The target was RNA polymerase, sigma-24 subunit, ECF subfamily, from Cellulomonadaceae.

Target sequence: MLPRTEPADDPTDDRPTPDGREADGRAADGPTGERPVPARAASREDEPDDERPAAPPVEHDSTWFTAVVRAHQRDLHRYLVRRAPGEADDLTADVLTIAWRRRDDVPDGAELPWLYRTAGFVLANHRRKGRPIPVERVPEEIDDDDPALRAVHDERVREALGALSPRDRQIVLLNAWEGLTGQALAEVLGIGRGGADAALSRARARLAAAWGESA

Starting minibinder sequence: SKEEAEELIDRFEEEMAEASEDGDEEAAKEIFEDFLDELFELAADDDDLRYIYLGYYIRYVTDYLSQ

Folding the sequences together gives this model.
Amino acid sequence: MLPRTEPADDPTDDRPTPDGREADGRAADGPTGERPVPARAASREDEPDDERPAAPPVEHDSTWFTAVVRAHQRDLHRYLVRRAPGEADDLTADVLTIAWRRRDDVPDGAELPWLYRTAGFVLANHRRKGRPIPVERVPEEIDDDDPALRAVHDERVREALGALSPRDRQIVLLNAWEGLTGQALAEVLGIGRGGADAALSRARARLAAAWGESA
Amino acid sequence: SKEEAEELIDRFEEEMAEASEDGDEEAAKEIFEDFLDELFELAADDDDLRYIYLGYYIRYVTDYLSQ
């Protein structure tokens, strides 16, 4: 049965739902009732965009795909270089091939987070097949001209990151290297926005604790 | 480049020392944030610099974002 509708009358109706159906996953994802509007919709500032053709509305065809690649390929490649430098070109091509095959699934206005999330799956698959690239390990040494910068960088940073769980490390690096927060971070992690904010806060607190305890 | 990063770091340390002597914690936080933004851009395409950046990111988180 799906009641839902009639508040009796007077809206004293914060009344809780009386069916203990509250499954544990409260997955009642806030259907915010409206889709996020792309930041470009705010480009109704004067004139700046009058000279461009109207954006294609819905079709995720080859014109759409070319635009996605043009807009996001560099960021996607940087993400993969940071995590799998010897394989970044091949993995970028793999992610973009998946994006074309699943183009109807890519949300408008969240293409880059979708690409990052897909890249995470592609990386995990490569790691299981015996080609892991260590996001979880900071490179141990950098043969550079500045030994003082390298020494500080190598030992204490490596220990602090190594003390984190793999998930906390992923979250911190998405924030530090890709600059992700808020809804974009949530979309990459596949969780709600409040959960992503809390996860980042906890991961940062654990990072700060690990930093203070490193010898 | 590494030379640009070394110059940026040296300038950051001098500015932070001056803010510390003046007791101006608000200025110190702004100096650190501006420094991180500039170092972030230098580190975007340089493998060595992105780990140096992480060290300063952690110090910022420790000093200003957590207890």
């Amino acid at each position: 049965m799906l009641p839902r509708t009639e508040p009796a009358d007077d809206p004293t109706d914060d009344r809780p739902t009386p069916d203990g159906r509250e499954a544990d996953g409260r997955a009642a994802d806030g259907p915010t009732g409206e889709r996020p509007v792309p930041a470009r919709a705010a480009s109704r500032e004067d004139e700046p965009d009058d000279e461009r053709p109207a954006a294609p509305p819905v079709e995720h065809d080859s014109t759409w795909f070319t635009a996605v690649v043009r807009a996001h390929q560099r960021d996607l490649h940087r993400y993969l270089v940071r995590r799998a430098p010897g394989e970044a070109d091949d993995l970028t091509a793999d992610v973009l091939t998946i994006a074309w095959r699943r183009r109807d699934d890519v949300p408008d206005g969240a293409e880059l987070p979708w690409l990052y999330r897909t890249a995470g799956f592609v990386l995990a698959n490569h790691r299981r097949k015996g080609r892991p690239i260590p996001v979880e390990r900071v490179p141990e040494e950098i043969d550079d001209d500045d030994p003082a910068l390298r020494a500080v960088h190598d030992e204490r940073v490596r220990e602090a990151l190594g003390a984190l769980s793999p998930r906390d490390r992923q979250i911190v690096l998405l924030n530090a290297w890709e600059g992700l927060t808020g809804q974009a971070l949530a979309e990459v992690l596949g969780i709600g926005r409040g959960g992503a904010d809390a996860a980042l806060s906890r991961a940062r607190a654990r990072l700060a604790a690990a930093w203070g305890e490193s010898a | 480049s590494k030379e640009e990063a070394e110059e940026l770091i040296d300038r950051f340390e001098e500015e932070m020392a001056e803010a510390s002597e003046d007791g101006d914690e608000e200025a110190a936080k702004e100096i650190f944030e501006d420094f991180l933004d500039e170092l972030f851009e230098l580190a975007a395409d340089d493998d060595d610099l992105r780990y140096i950046y992480l060290g300063y990111y952690i110090r910022y988180v420790t000093d200003y974002l957590s207890q």

All structures and effects on binding were computed rather than measured.

The first variant, F40L+R50W+Y57F, was predicted to impair binding severely. In the starting binder, F40 on helix 2 and R50 on helix 3 both lay against target W177, while binder Y57, also on helix 3, hydrogen-bonded to target N175 and R204. Phenylalanine lacks tyrosine's hydroxyl, which may have mattered, but the variant could not be placed reliably and no single mutation could be blamed.

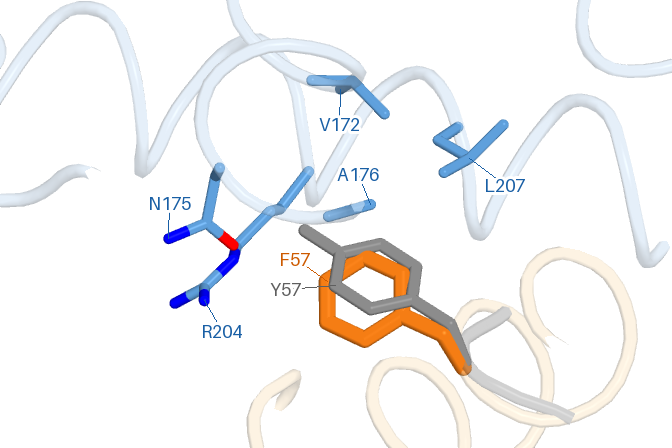
Y57F overlaid on the earlier pose near target N175 and R204, with the old side chain gray, the new one orange and target residues blue. These views use one predicted model apiece and draw its polar contacts as dashes; the description keeps to bonds found in a majority of the models.

With F40M+Y53K+L54P, predicted affinity fell sharply from the start. Binder L54 had rested against the hydrophobic target residues L161, L173 and W177, with binder Y53 on target A176. No dependable binding mode emerged. Proline may have disrupted helix 3, although two aromatic rings were removed at the same time.

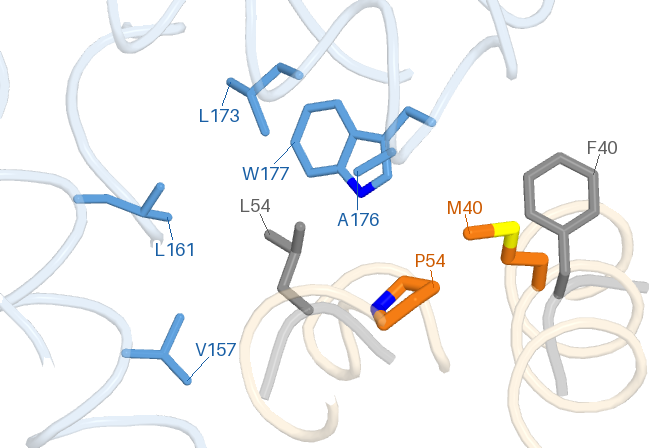
F40M and L54P overlaid on the earlier pose, with target L161, L173 and W177.

K2Y+R50Q+L54M greatly underperformed the starting design in silico. Binder position 2, on helix 1, had no lasting target contact in either form. Binder M54 kept leucine's partners and added target A176, but Q50 only grazed target R82 and W177, losing the backbone hydrogen bond to W177. As the binder shifted, its Y51 left target W177 and its Y57 stopped packing against target N175. A looser fit around W177 was a plausible cause.

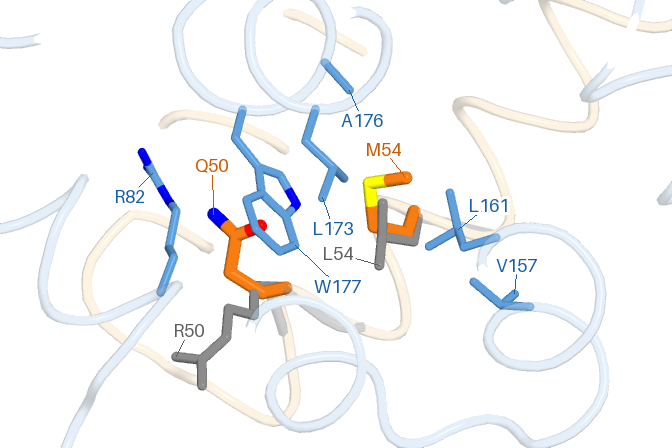
R50Q and L54M near target R82, L173 and W177, with the old binder overlaid on the new pose.

D47L+D48E was predicted to improve binding. Both positions lay at the beginning of binder helix 3. D47 had only brushed target V81, whereas L47 settled against target P85 in a shifted pose. Binder D48 had skimmed target I142, and E48 had no regular partner. Leucine probably suited the nonpolar valine and proline better than a carboxylate did, though the mutations were not tested separately. Both were carried forward in the best design so far.

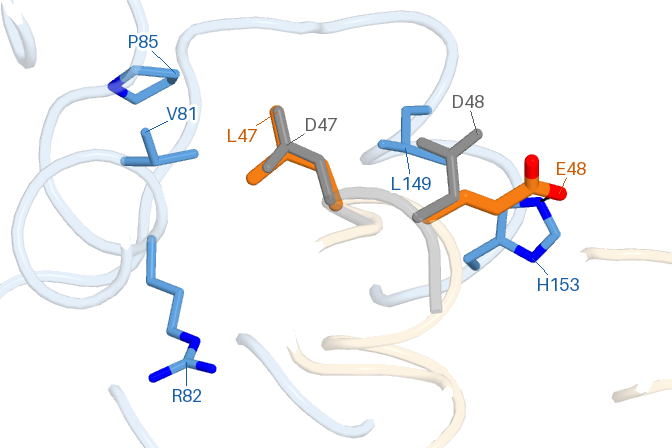
D47L and D48E near target V81, R82 and P85, with the old binder overlaid on the new pose.

Added to that design, F40N+E48D+Y53R caused a steep fall in predicted affinity. Binder F40 and Y53 had covered target W177 and A176, respectively, but their polar replacements made no sustained contact, and the binder adopted a different pose. Its position 48 stayed without a partner. Losing the two rings seemed the likeliest explanation.

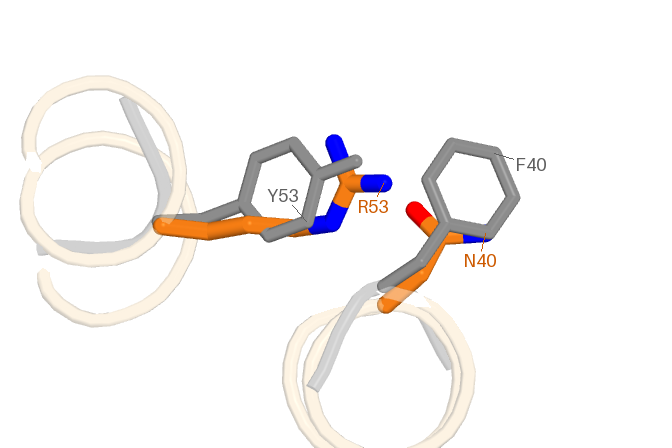
F40N and Y53R, with the old binder overlaid on the new pose and no target residue close enough to draw.

F40K+Y57W was predicted to diminish binding greatly. Lysine put a charge where binder F40 had met target W177, and tryptophan replaced the tyrosine that hydrogen-bonded to target N175 and R204. The modelled complex was too uncertain to show what either new side chain did.

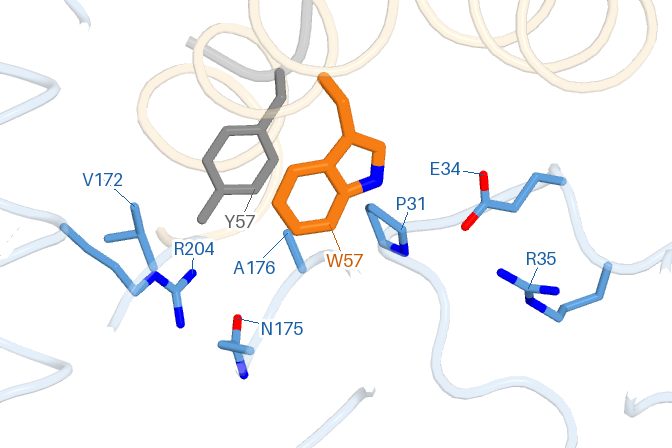
Y57W with target V172, N175, A176 and R204.

L47D+Y57W underperformed the best design so far by a wide margin in silico. Alongside the same tryptophan, it restored a carboxylate where binder L47 had leaned on target P85. Giving up that nonpolar contact may have hurt, but there was no trustworthy pose, and neither this variant nor the previous one isolated Y57W.

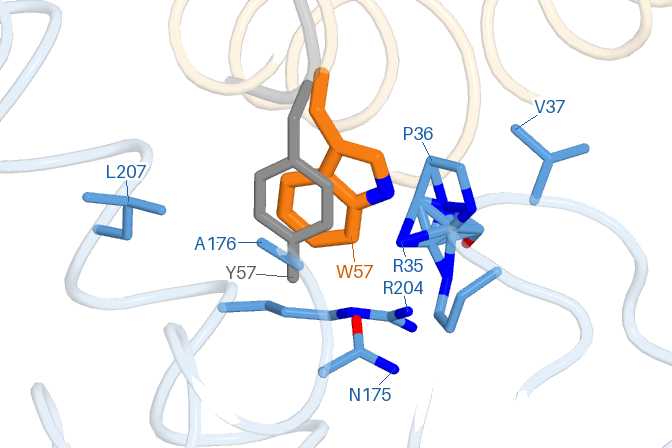
Y57W overlaid on the earlier pose, with target N175, A176, R204 and L207.

For E33I+I58W+Y60M, predicted affinity dropped heavily. Binder E33 on helix 2 and Y60 on helix 3 had made no regular target contact, while I58 had nestled among target V157, L207 and W211. Tryptophan may have been too bulky for that space, although the variant had no settled placement to confirm it.

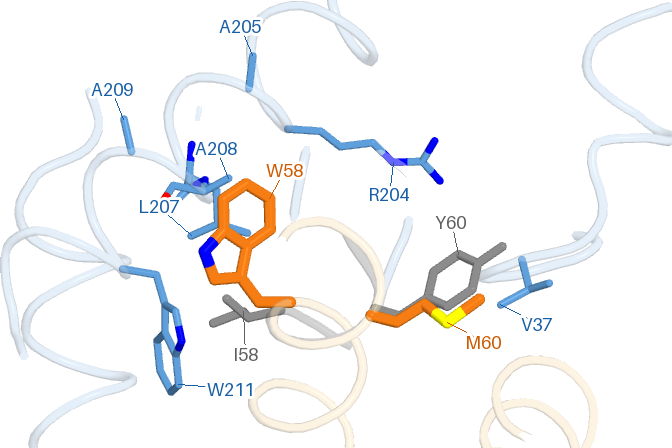
I58W and Y60M overlaid on the earlier pose, with target L207, A208 and W211.

The pair E33V+Y51M was predicted to impair binding substantially. In the best design so far, Y51 on helix 3 lay against target D154. Methionine only grazed target D154 and V157, and binder V33 scarcely reached target P38. The binder also moved, and its R50 lost its packing against target W177, suggesting that the tyrosine had helped to seat the helix.

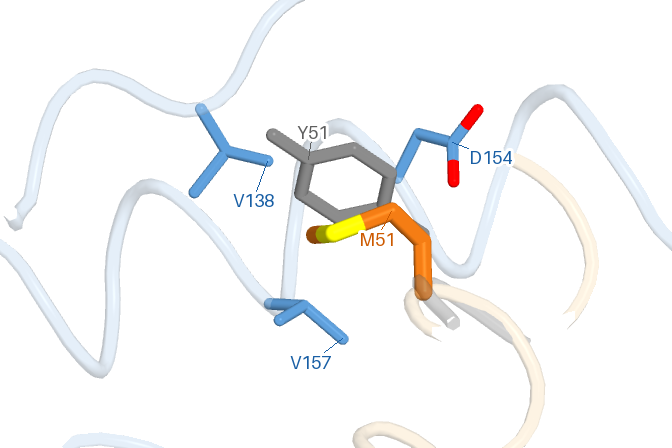
Y51M near target V138, D154 and V157, with the old binder overlaid on the new pose.

A44E+Y53D sent predicted affinity far lower. Binder A44, at the end of helix 2, had touched target R78, and binder Y53 had covered target A176. Glutamate can pair with arginine, but no credible complex formed to show such a bridge. Replacing a ring with a short, charged side chain beside a nonpolar alanine may have been costly.

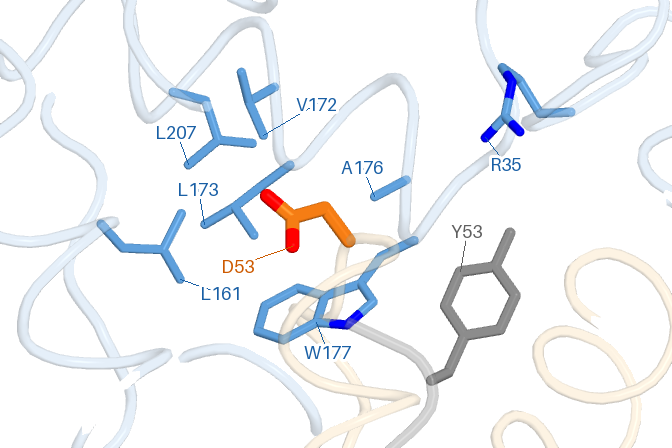
Y53D overlaid on the earlier pose, with target L173, A176 and W177.

E48N+Y60V probably underperformed in silico. Binder N48 made glancing contact with target E141 and I142, where glutamate had held no steady partner, and binder position 60 remained without one. The pose shifted, but the contacts offered no clear explanation.

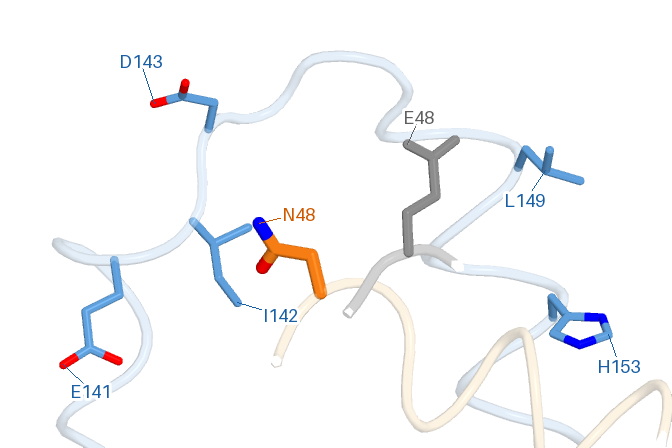
E48N with target E141, I142 and D143.

G55W+S66F was predicted to diminish binding. On binder helix 3, G55 had hardly reached target V157, whereas W55 pressed against target H153, V157 and W211. Near the binder's C terminus, F66 turned serine's light contacts with target R204 and A205 into fuller packing. The shifted binder also gained a salt bridge from its D45 to target R74. These gains did not explain the outcome, a reminder that more contact need not mean a better fit.

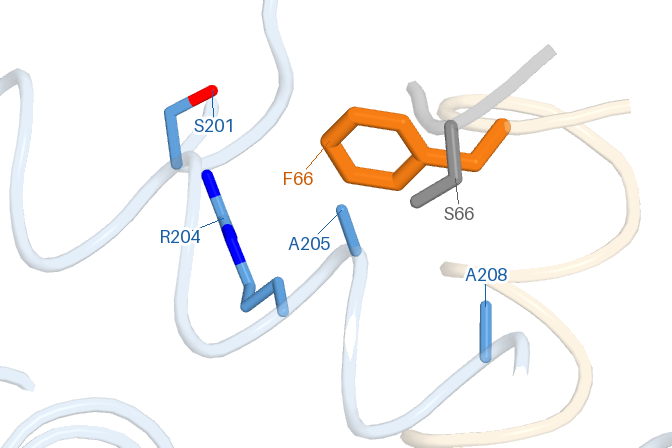
S66F with target R204, A205 and A208.

With Y57W+I58V+T62A, predicted affinity fell. Binder W57 exchanged tyrosine's hydrogen bonds for broader packing across target V172, N175, A176 and L207. Binder V58 kept isoleucine's partners, and A62 sat against target A208 and W211, which threonine had only skimmed. In the shifted pose, binder A44 gained a backbone hydrogen bond to target R78, while binder L54 lost target V157. The smaller valine may have filled its hydrophobic site less well, though its effect was not isolated.

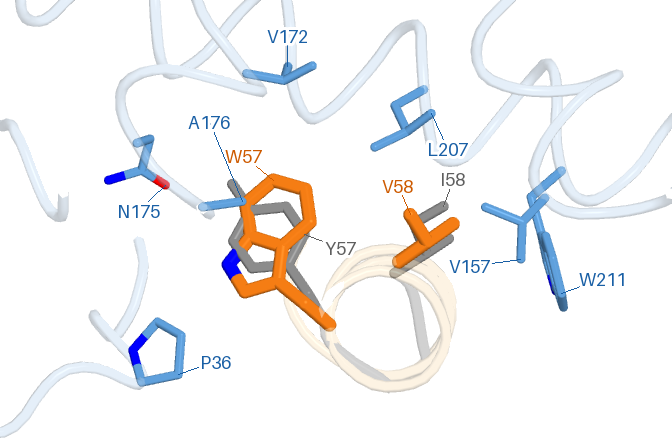
Y57W and I58V with target V157, V172, L207 and W211.

A44I+Y57W+T62A was predicted to boost binding. Binder I44 kept alanine's contact with target R78 and added a backbone hydrogen bond to target R82. Binder W57 again spread across target V172, N175, A176 and L207, and A62 met target A208. The pose shifted, bringing binder A43 onto target W177 and letting binder S66 hydrogen-bond to the backbone of target R204. Meanwhile, binder R50 lost target R82 and binder L54 lost target V157.

This variant shared Y57W+T62A with the previous one, so the difference lay in gaining I44, retaining I58, or both. It also showed that W57, present in several unfavorable variants, could be accommodated in another combination. All three mutations joined D47L+D48E in the best design so far.

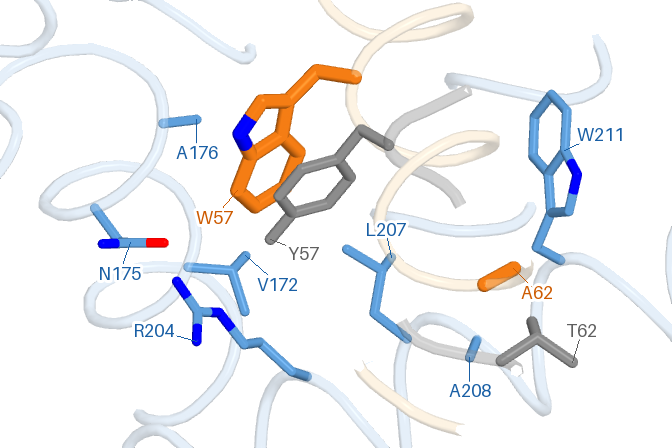
Y57W and T62A with target V172, N175, A176, L207 and A208.

On this new background, E18A+R50S left predicted affinity essentially unchanged. Binder position 18, on helix 1, had no lasting target contact before or after. Binder S50 replaced arginine's packing against target W177 with a backbone hydrogen bond to it. As the pose shifted, binder Y51 moved from target R158 to W177 and binder L65 reached target R204, but binder A43 left target W177 and binder Y53 lost a hydrogen bond to the backbone of target A176. Gains and losses may have cancelled, and the mutations were not kept.

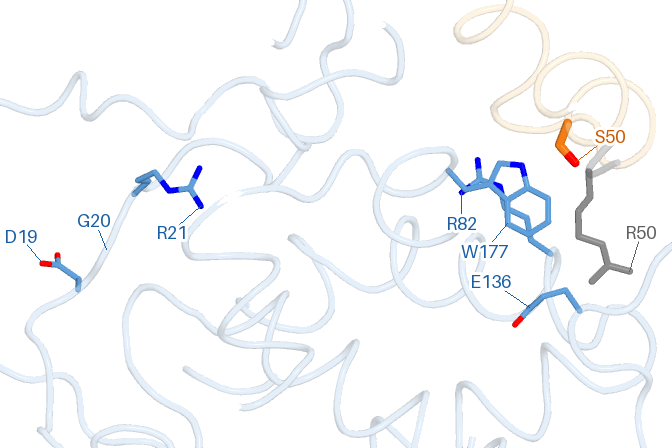
R50S with target R82 and W177.

Y53F+L54Y was predicted to impair binding drastically. Binder Y53 had hydrogen-bonded to the backbone of target A176 and touched target W177, while binder L54 had fitted against target L173 and W177. The variant could not be positioned with confidence. Removing the hydroxyl at 53, crowding the site at 54, or both could have been responsible.

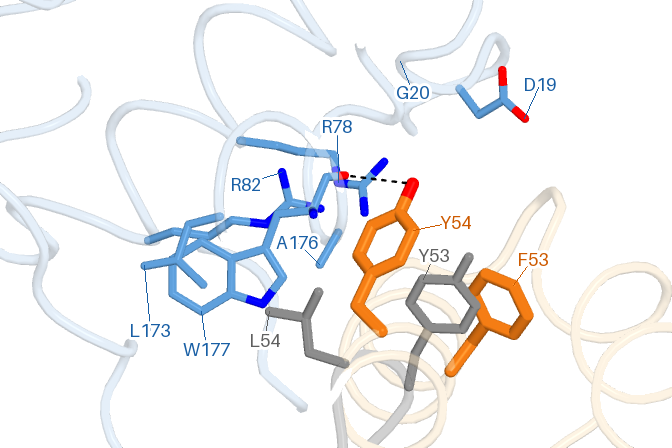
Y53F and L54Y with target L173, A176 and W177.

I9W+I52Y+I58W underperformed badly in silico. Binder I9, on helix 1, had no regular target partner, I52 lightly touched target R150, H153 and D154, and I58 sat among target L161, L207 and W211. As with the earlier variant containing I58W, no reliable complex emerged. That was consistent with limited room at position 58, although the other large rings might have disturbed the binder's own fold.

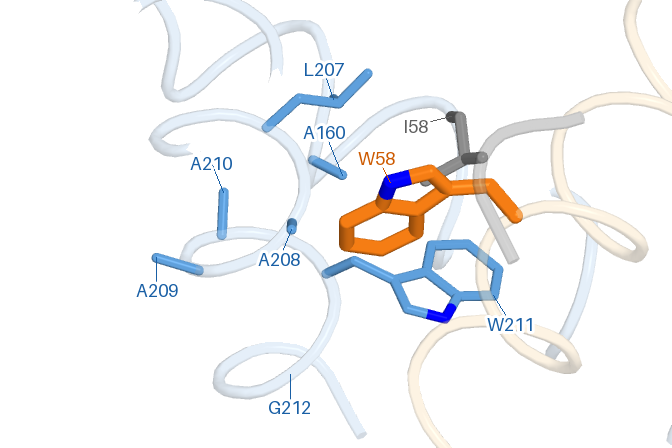
I58W overlaid on the earlier pose, with target L207, A208 and W211.

The best design overall carried A44I+D47L+D48E+Y57W+T62A and far outperformed the starting binder in silico, with a confidently predicted interface.

Final sequence: SKEEAEELIDRFEEEMAEASEDGDEEAAKEIFEDFLDELFELAIDDLELRYIYLGYWIRYVADYLSQ

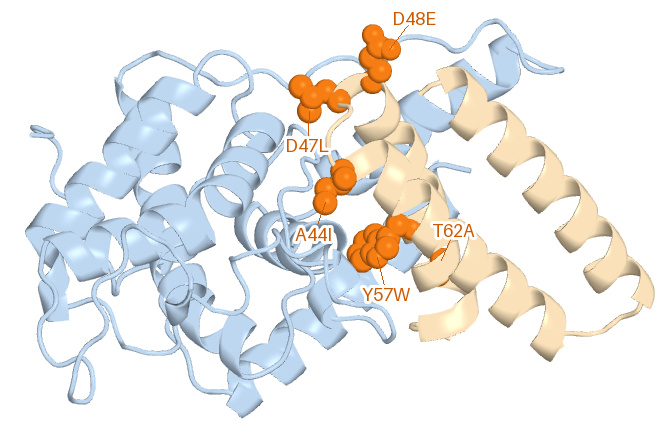
The whole final complex, with the target pale blue, the binder pale orange and side chains that differ from the start as orange spheres.

The predictions favored a binder that laid the largely hydrophobic face of helix 3 along the target's helices, supported by the end of helix 2. Target W177 was central, surrounded by binder F40, A43, R50, Y53 and L54. The preferred arrangement had an aromatic ring at 40, leucine at 54, and a tyrosine at 53 that could both pack and hydrogen-bond to the backbone of target A176. Further along, it placed a large aromatic at binder 57 across target V172, N175, A176 and L207, isoleucine at 58 against target L161, L207 and W211, and a small residue at 62 against target A208. At the other end, it placed aliphatic side chains at binder 44 and 47 against target R78, V81, R82 and P85, with binder D45 forming a salt bridge to target R78.

The predictions disfavored every variant that replaced binder F40, Y53, L54 or I58, though each carried other mutations too. They argued most clearly against charged or small polar replacements for the rings at 40 and 53, proline within helix 3, and bulkier aromatics at 54 or 58. Adding large rings at 55 and 66 together was also unfavorable, while position 50 tolerated serine in one setting. Overall, they favored preserving the hydrophobic center and extending it with nonpolar side chains sized to the neighboring target surface.